# Mutating a minibinder against a bacterial methylated-DNA-[protein]-cysteine S-methyltransferase domain, step by step

The target is the methylated-DNA-[protein]-cysteine S-methyltransferase DNA binding domain-containing protein from Bacteria.

Target sequence: MYIFLMNILSFKSKLGWITINEKNEKIFSIKFGKSLKNNKNKILLATKKEIENFINRKLKKFTINLMIIGTPTQKKIWSQIQKIPYGKTKTYGEIAIKSNTSPRYVGKICGQNKNLIVIPCHRVIKKDGSIGGYSGMGGINLKKKLLKIEKYND

Starting binder: DDDESAFEDEPIIFKAEDISEKGENIKSVEVIVRAKKGKINEDAADKQMDKIAKKFVKEMQKEGLLDLKKPTVFVPYNIEDDELTVKITVEKE

This is the structural model for those sequences.
Amino acid sequence: MYIFLMNILSFKSKLGWITINEKNEKIFSIKFGKSLKNNKNKILLATKKEIENFINRKLKKFTINLMIIGTPTQKKIWSQIQKIPYGKTKTYGEIAIKSNTSPRYVGKICGQNKNLIVIPCHRVIKKDGSIGGYSGMGGINLKKKLLKIEKYND
Amino acid sequence: DDDESAFEDEPIIFKAEDISEKGENIKSVEVIVRAKKGKINEDAADKQMDKIAKKFVKEMQKEGLLDLKKPTVFVPYNIEDDELTVKITVEKE
């Protein structure tokens, strides 16, 4: 019986510890936190470099190959969020209309984002312009930092 | 001598056993520690986080609650002023 090996890279960034998980040559998870296990590979190192360049305002568009798992509605929401350009925002309502669902459900799905930063749920804000929540440990403060990175680059 | 001396007494331990109907064996614990003075330094937090996570894994292995030889241990954390919140999660795959 083959056990599929999961490859993990954990690194410290200006935003704190970031952990990247790779399986079957795709990235399936980007999370804020430290992993005690590291068995890096070429794909993980390339992904780390892109994330570091994003944090340092040297990269605006990712080329990372993601493994996205979800229902058709969830995948539609992820797709609409991925269309939000660097330095721009959309409201939960705007995403909900494009995804044929409710703003509350969009918020729930943002909270389930397995690929933080690269699927840019930090770019989704409330209609009144307030930031809303964020699924990472650190919550709203981390979301504010991500938005600040994108705003000051231009 | 150690950055552990910068933190108050024994951490407050919250143990959550997640029993999924899908049979996932994910075990996690949330630990809250406070600095004795001022805001928490990130390097001190890193050392305390490592200490807490290693102690948790060692205790689970000692008690036979963790039968994996090399479990995947993920530690999300948050620093707010004088409070460090650490969640130690043991994941399969």
């Amino acid at each position: 019986m083959y056990i599929f090996l999961m490859n993990i890279l954990s690194f410290k960034s200006k935003l704190g510890w970031i952990t990247i998980n790779e399986k079957n040559e795709k990235i399936f998870s980007i999370k804020f936190g430290k992993s005690l296990k590291n068995n890096k590979n070429k794909i993980l190192l390339a992904t780390k470099k892109e994330i570091e360049n994003f944090i340092n305002r040297k990269l605006k568009k990712f080329t990372i190959n993601l493994m996205i798992i979800g229902t058709p509605t969830q995948k539609k929401i992820w797709s609409q969020i991925q269309k939000i350009p660097y330095g721009k925002t959309k409201t939960y309502g705007e995403i909900a209309i494009k995804s044929n669902t409710s703003p509350r459900y969009v918020g729930k799905i943002c909270g389930q984002n397995k690929n933080l930063i690269v699927i840019p749920c930090h770019r989704v804000i409330k209609k009144d312009g307030s930031i809303g929540g964020y699924s990472g440990m650190g919550g709203i403060n981390l979301k504010k930092k991500l938005l600040k990175i994108e705003k000051y680059n231009d | 001598d150690d950055d552990e001396s910068a933190f108050e007494d024994e951490p407050i331990i919250f143990k959550a056993e997640d029993i999924s109907e899908k049979g996932e064996n994910i075990k996690s614990v949330e630990v809250i520690v406070r600095a004795k003075k001022g805001k928490i330094n990130e390097d001190a937090a890193d050392k305390q986080m490592d200490k807490i996570a290693k102690k948790f894994v060692k205790e689970m292995q000692k008690e036979g609650l963790l039968d994996l030889k090399k479990p995947t241990v993920f530690v999300p954390y948050n620093i707010e002023d004088d409070e460090l919140t650490v969640k130690i999660t043991v994941e399969k795959e």

The structures and binding effects described here are all computed; no measurement stands behind any of them.

## Step 1: phenylalanine 74 to leucine with tyrosine 77 to leucine

The starting design is the first parent. Together, these two mutations are predicted to weaken binding greatly, so the parent stays. In the parent, the binder's Phe74, in strand 2, lies against the target's Thr19, Lys31, Phe32, Gly33 and Lys34. The binder's Tyr77, in strand 3, covers the target's Trp17 and Gly33 and hydrogen-bonds to the backbone of Trp17. The double mutant has no reliable predicted placement, so its new contacts are unknown. Losing two aromatic rings at once probably costs much of the contact surface, but the pair cannot show which loss matters more.

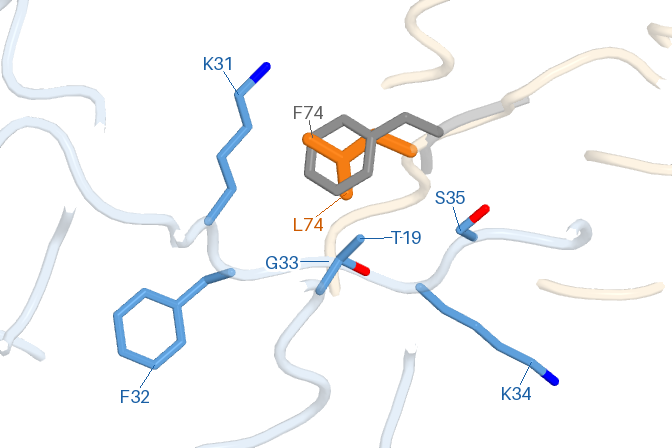
Phenylalanine 74 to leucine in the binder, with the old side chain in gray, the new one in orange and the target's Thr19, Lys31, Phe32, Gly33, Lys34 and Ser35 in blue. Throughout, dashed lines are the polar contacts of just the one model drawn; the description keeps to bonds found in a majority of the models.

## Step 2: tyrosine 77 to leucine

Alone, this mutation is also expected to reduce affinity by a large margin, and the parent is unchanged. Leucine can offer neither the ring that tyrosine lays on the target's Trp17 and Gly33 nor the hydroxyl that lets it hydrogen-bond to the backbone of Trp17. That double loss is a likely reason for the drop, although the mutant's own pose is too uncertain to read.

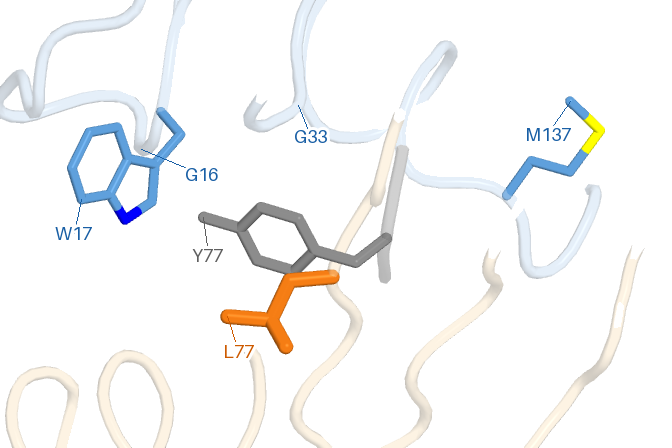
Tyrosine 77 to leucine in the binder, near the target's Gly16, Trp17, Gly33 and Met137.

## Step 3: phenylalanine 74 to glutamate with glutamate 93 to aspartate

The pair is predicted to bind far more weakly than the parent, which is kept. Phe74 gives up its broad contact with the target's Thr19, Lys31, Phe32, Gly33 and Lys34, while Glu93, in a loop, had no steady contact to lose. No dependable pose is predicted for the mutant. A charged side chain is probably a poor substitute for a ring in this patch, even with lysines nearby, though the two mutations are not separated here.

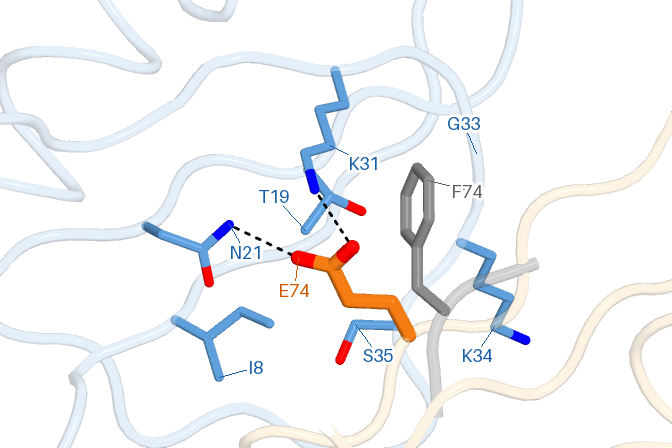
Phenylalanine 74 to glutamate in the binder, near the target's Ile8, Thr19, Asn21, Lys31, Gly33, Lys34 and Ser35.

## Step 4: aspartate 50 to glutamate

This mutation is predicted to weaken binding, and the parent carries on as it was. The binder's Asp50, in helix 1, forms a salt bridge with the target's Lys34. Glutamate carries the same negative charge on a longer side chain, so the charge itself is not what changes. The extra length may fit less well here, but with no trustworthy pose for the mutant, that remains a guess.

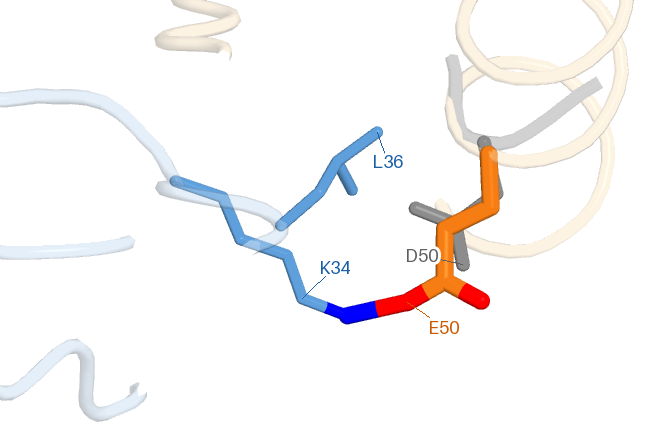
Aspartate 50 to glutamate in the binder, near the target's Lys34 and Leu36.

## Step 5: valine 75 to aspartate

A large loss of affinity is expected from this mutation, and it is not carried forward. Val75 sits in the loop after strand 2, where its backbone hydrogen-bonds to the backbone of the target's Lys34. Aspartate also has a backbone to offer, and its negative charge might even seem welcome beside a lysine. The contacts therefore do not explain the result, and the mutant's placement is too uncertain to help.

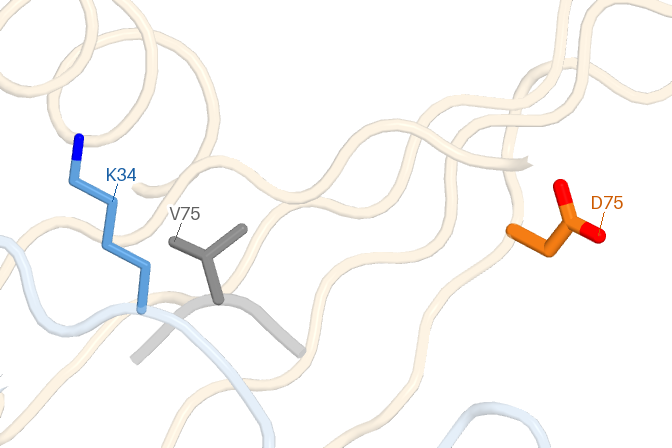
Valine 75 to aspartate in the binder, with the variant laid onto the earlier design's pose, near the target's Lys34.

## Step 6: tyrosine 77 to tryptophan

Here too the mutant is predicted to bind much more weakly, and the parent keeps its tyrosine. Tryptophan is aromatic, as tyrosine is, but it is bulkier and has no hydroxyl. In the parent, Tyr77 both covers the target's Trp17 and Gly33 and hydrogen-bonds to the Trp17 backbone. An aromatic ring alone does not seem to be enough, perhaps because the site suits tyrosine's particular size and polarity. No reliable pose is available to test that idea.

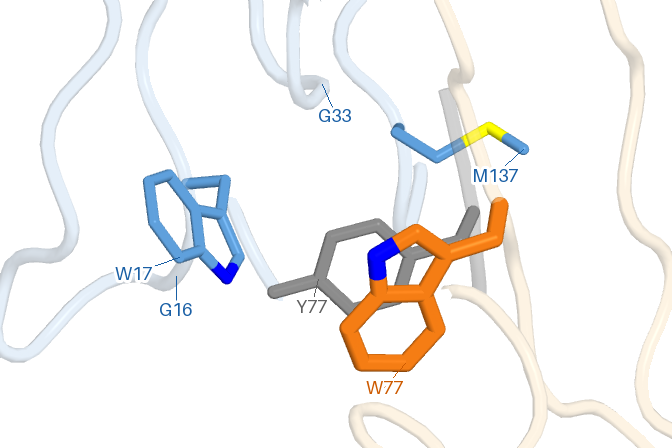
Tyrosine 77 to tryptophan in the binder, near the target's Gly16, Trp17, Gly33 and Met137.

## Step 7: lysine 70 to isoleucine

This mutation is expected to reduce affinity, so the parent does not change. Lys70 lies in the loop before strand 2 and makes no steady contact with the target. The mutant's pose is not predicted with confidence either, so nothing in the contacts accounts for the loss.

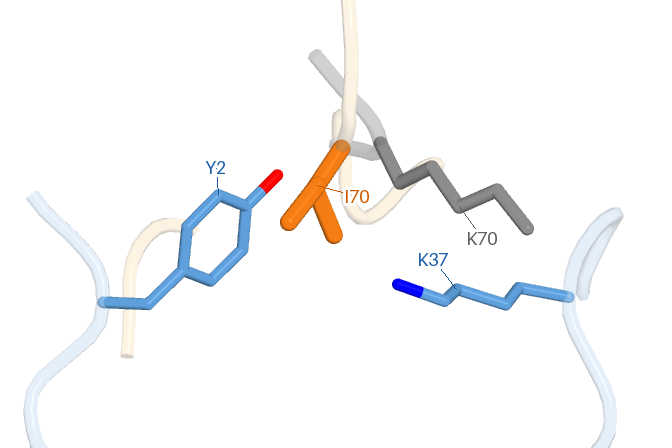
Lysine 70 to isoleucine in the binder, near the target's Tyr2 and Lys37.

## Step 8: aspartate 43 to phenylalanine with glutamate 93 to arginine

Binding is predicted to weaken greatly with this pair, and neither mutation is kept. The binder's Asp43, in helix 1, forms a salt bridge with the target's Lys12, which an uncharged phenylalanine cannot replace. Glu93 has no steady contact in the parent. The lost salt bridge is a plausible part of the cause, but the pose is unreliable and the arginine may contribute as well.

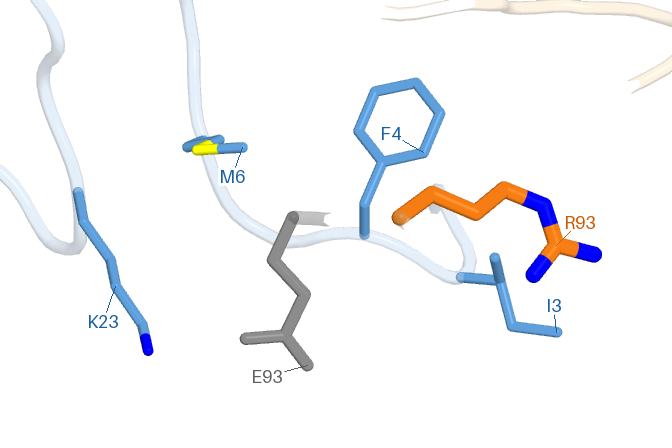
Glutamate 93 to arginine in the binder, near the target's Ile3, Phe4, Met6 and Lys23.

## Step 9: glutamate 80 to serine

Affinity is expected to stay about the same, and the parent is retained. Glu80, in strand 3, only grazes the target's Asn141, and Ser80 makes no steady contact. Elsewhere, the binder's Asn78 now rests on the target's Met137, and the binder's Glu93 forms a salt bridge with the target's Lys37. With so little contact at position 80 to begin with, a small effect is unsurprising.

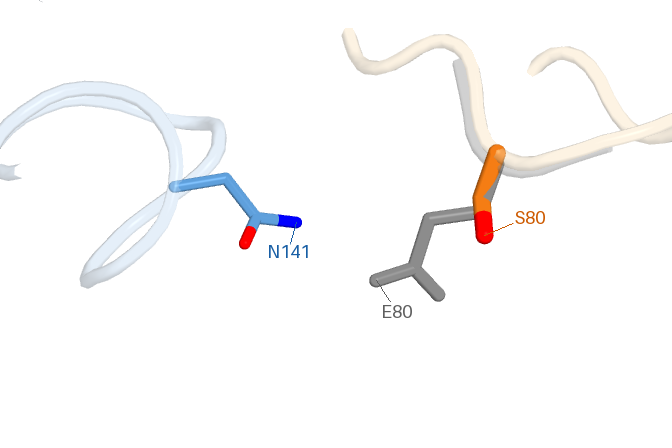
Glutamate 80 to serine in the binder, near the target's Asn141.

## Step 10: aspartate 46 to alanine

This mutant is predicted to bind far more weakly, and Asp46 stays in the parent. From helix 1, that aspartate forms a salt bridge with the target's Lys12, lies against the same lysine, and hydrogen-bonds to the target's Trp17. Alanine has neither charge nor polar group, so it cannot make either polar contact. That probably explains much of the loss, although the mutant's pose is not dependable.

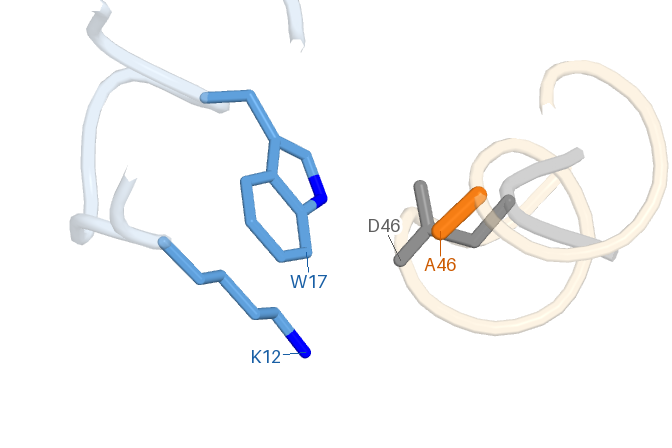
Aspartate 46 to alanine in the binder, near the target's Lys12 and Trp17.

## Step 11: glutamate 93 to arginine

On its own, this mutation is predicted to weaken binding, and the parent remains. Glu93 makes no steady contact, so there is no lost partner to blame, and the mutant has no firm pose. Arginine does reverse the charge, and the target's surface here is rich in lysines, so repulsion is a possible cause.

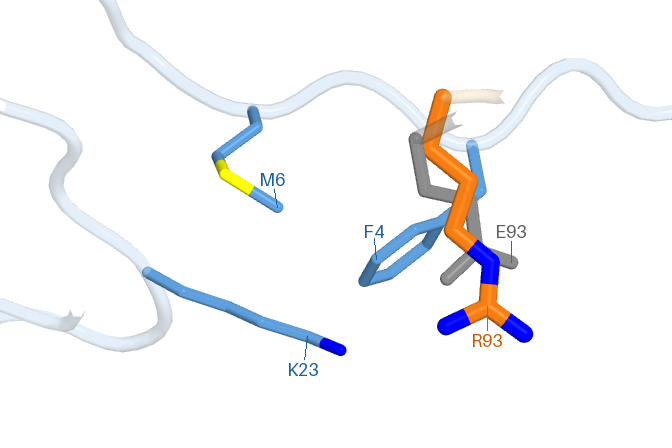
Glutamate 93 to arginine in the binder, near the target's Phe4, Met6 and Lys23.

## Step 12: proline 71 to aspartate

This mutation is predicted to strengthen binding, and the design carrying Asp71 becomes the new parent. Pro71, in the loop before strand 2, has no steady contact, and Asp71 only grazes the target's Lys37. Two contacts elsewhere disappear: the hydrogen bond from the binder's Tyr77 to the Trp17 backbone, and the salt bridge between the binder's Glu91 and the target's Lys31. A negative charge near Lys37 may help, but the contacts as a whole do not account for the gain.

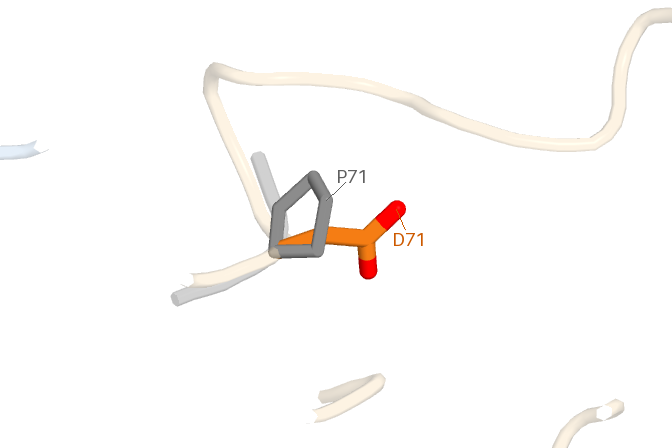
Proline 71 to aspartate in the binder, with no target residue close enough to be drawn.

## Step 13: threonine 72 to asparagine with glutamate 93 to glutamine

The pair is expected to enhance affinity, and both mutations join Asp71 in the parent. In strand 2, Thr72 only brushes the target's Ile8, Ser35 and Lys37. Asn72 hydrogen-bonds to Ser35 and to the backbone of Lys37, and also lies against Lys37. Gln93, like Glu93, has no steady contact. Elsewhere, the binder's Phe74 reaches the target's Ser35, and the binder's Glu91 regains its salt bridge with Lys31. Asparagine's polar amide is a likely contributor, but the pair does not isolate it.

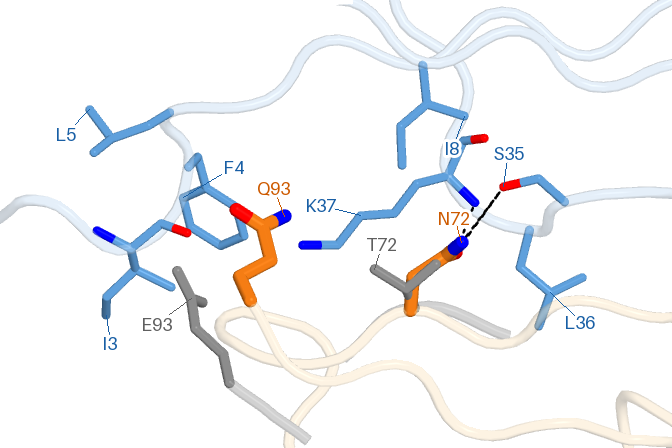
Threonine 72 to asparagine and glutamate 93 to glutamine in the binder, near the target's Ile3, Phe4, Leu5, Ile8, Ser35, Leu36 and Lys37.

## Step 14: leucine 68 to proline with glutamate 91 to lysine

Together these mutations are predicted to bind more weakly, and the parent keeps Leu68 and Glu91. Leu68, in a loop, loses a faint touch on the target's Lys37. Glu91, in strand 4, loses its salt bridge with the target's Lys31, and the binder's Asn72 loses its hydrogen bond to the Lys37 backbone. Lysine facing lysine puts like charges together, which probably hurts, though the share due to proline is unknown.

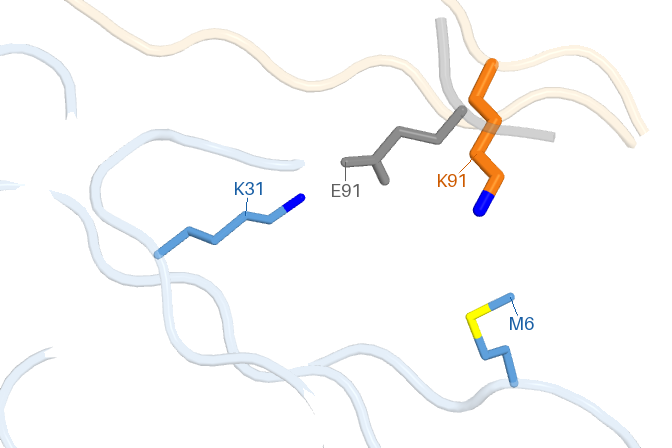
Glutamate 91 to lysine in the binder, near the target's Met6 and Lys31.

## Step 15: leucine 68 to glutamine with phenylalanine 74 to tryptophan

Little change in affinity is expected, and the parent stays in place. Gln68 loses the faint touch on the target's Lys37. Trp74 covers the same residues as Phe74: the target's Thr19, Lys31, Phe32, Gly33, Lys34 and Ser35. The binder's Val75 also comes to rest on Lys34. Both side chains at position 74 are large and aromatic, which may be why the swap is tolerated.

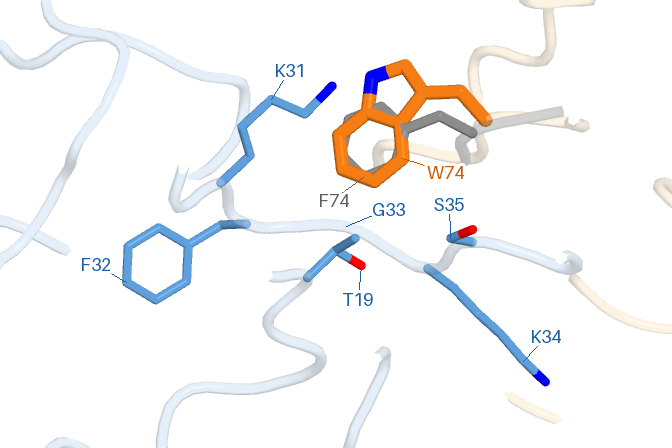
Phenylalanine 74 to tryptophan in the binder, near the target's Thr19, Lys31, Phe32, Gly33, Lys34 and Ser35.

## Step 16: valine 75 to leucine

This mutation is predicted to bind more tightly, and Leu75 enters the parent. The backbone hydrogen bond to the target's Lys34 is kept, and the side chain now lies against that lysine as well. The binder's Ala53, in helix 1, also gains contact with the target's Leu36. Leucine is larger than valine and still hydrophobic, so added contact surface is a reasonable explanation.

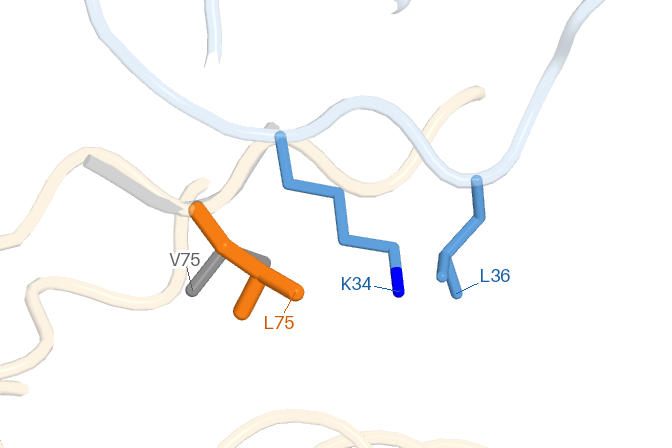
Valine 75 to leucine in the binder, near the target's Lys34 and Leu36.

## Step 17: lysine 69 to glutamate

The prediction shows about the same affinity, so the parent is not replaced. Lys69, in the loop before strand 2, barely meets the target's Lys37, whereas the backbone of Glu69 hydrogen-bonds to it. The binder's Leu75 also reaches the target's Leu36. These extra contacts bring no clear predicted benefit, and the contacts do not show why.

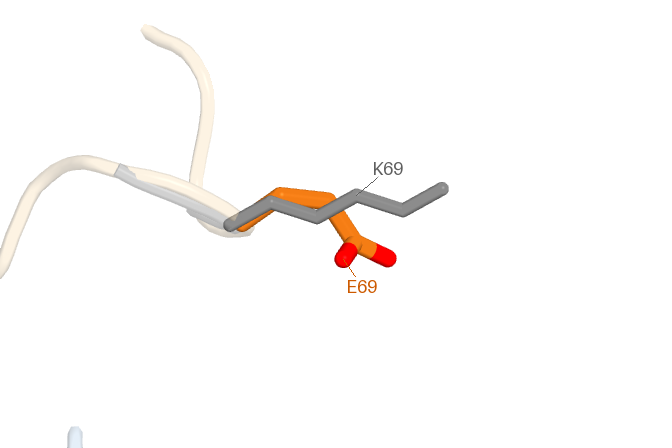
Lysine 69 to glutamate in the binder, with no target residue close enough to be drawn.

## Step 18: asparagine 72 to serine

This mutation is expected to reduce affinity, and the parent keeps Asn72. The asparagine touches the target's Ile8 and Lys37 and hydrogen-bonds to Ser35 and to the Lys37 backbone. Ser72 keeps only the contact with the Lys37 side. Meanwhile, the binder's Leu75 shifts from the target's Lys34 to its Leu36. Serine is polar but shorter, so it probably cannot reach the same partners.

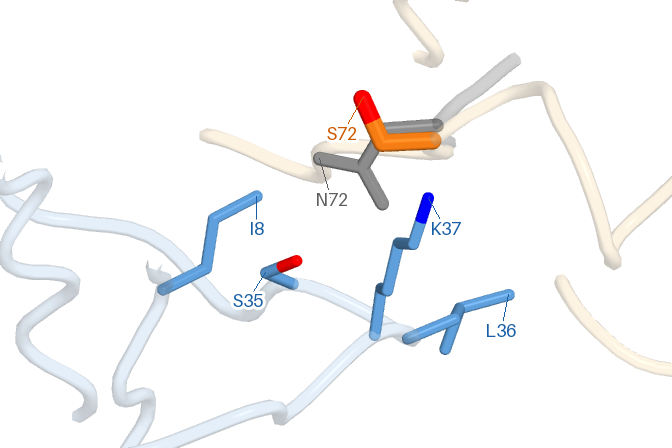
Asparagine 72 to serine in the binder, near the target's Ile8, Ser35, Leu36 and Lys37.

## The best design

The best design is the parent from step 16, which carries Asp71, Asn72, Leu75 and Gln93. It is predicted to bind far more tightly than the starting design.

Final binder: DDDESAFEDEPIIFKAEDISEKGENIKSVEVIVRAKKGKINEDAADKQMDKIAKKFVKEMQKEGLLDLKKDNVFLPYNIEDDELTVKITVEKQ

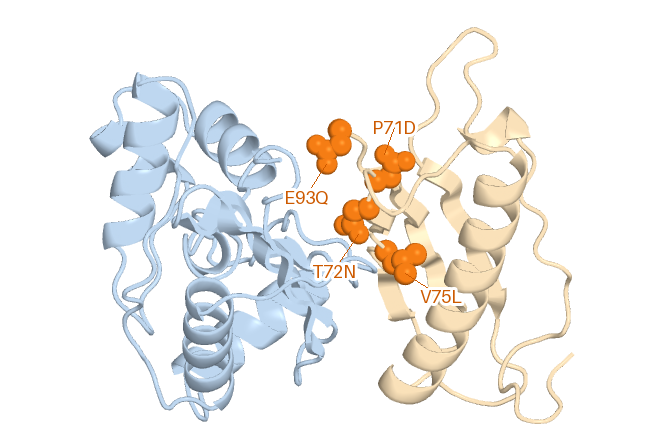
The whole final complex, with the target in pale blue, the binder in pale orange and the side chains that differ from the start as orange spheres.

## What this target wants from a binder

The predictions favor a binder that answers the target's lysines with acids. On helix 1, Asp43 pairs with Lys12, Asp46 with Lys12 and Lys34, and Asp50 with Lys34. Removing the charge at 46 is predicted to be very costly, and even the longer glutamate at 50 is disfavored. The evidence at 43 is less clean, because its mutation came with another. In strand 4, Glu91 suits Lys31, and a lysine there looks unwise, with the same caution.

Along strand 2 and the loop after it, the predictions favor asparagine at 72, where serine does worse, and a large aromatic at 74, where phenylalanine and tryptophan look similar. Leucine and glutamate at 74 appeared only in poor pairs. Position 75 favors a hydrophobic side chain: leucine over valine, with aspartate strongly disfavored. At 77, tyrosine is preferred to both leucine and tryptophan, so size and polarity seem to matter alongside the ring.

Near the edge of the interface, aspartate at 71 is favored for reasons the contacts leave unclear. Arginine at 93 is best avoided, while glutamine is acceptable there, at least alongside Asn72. Finally, the loss at position 70 is a reminder that a residue without steady contacts is not always free to change.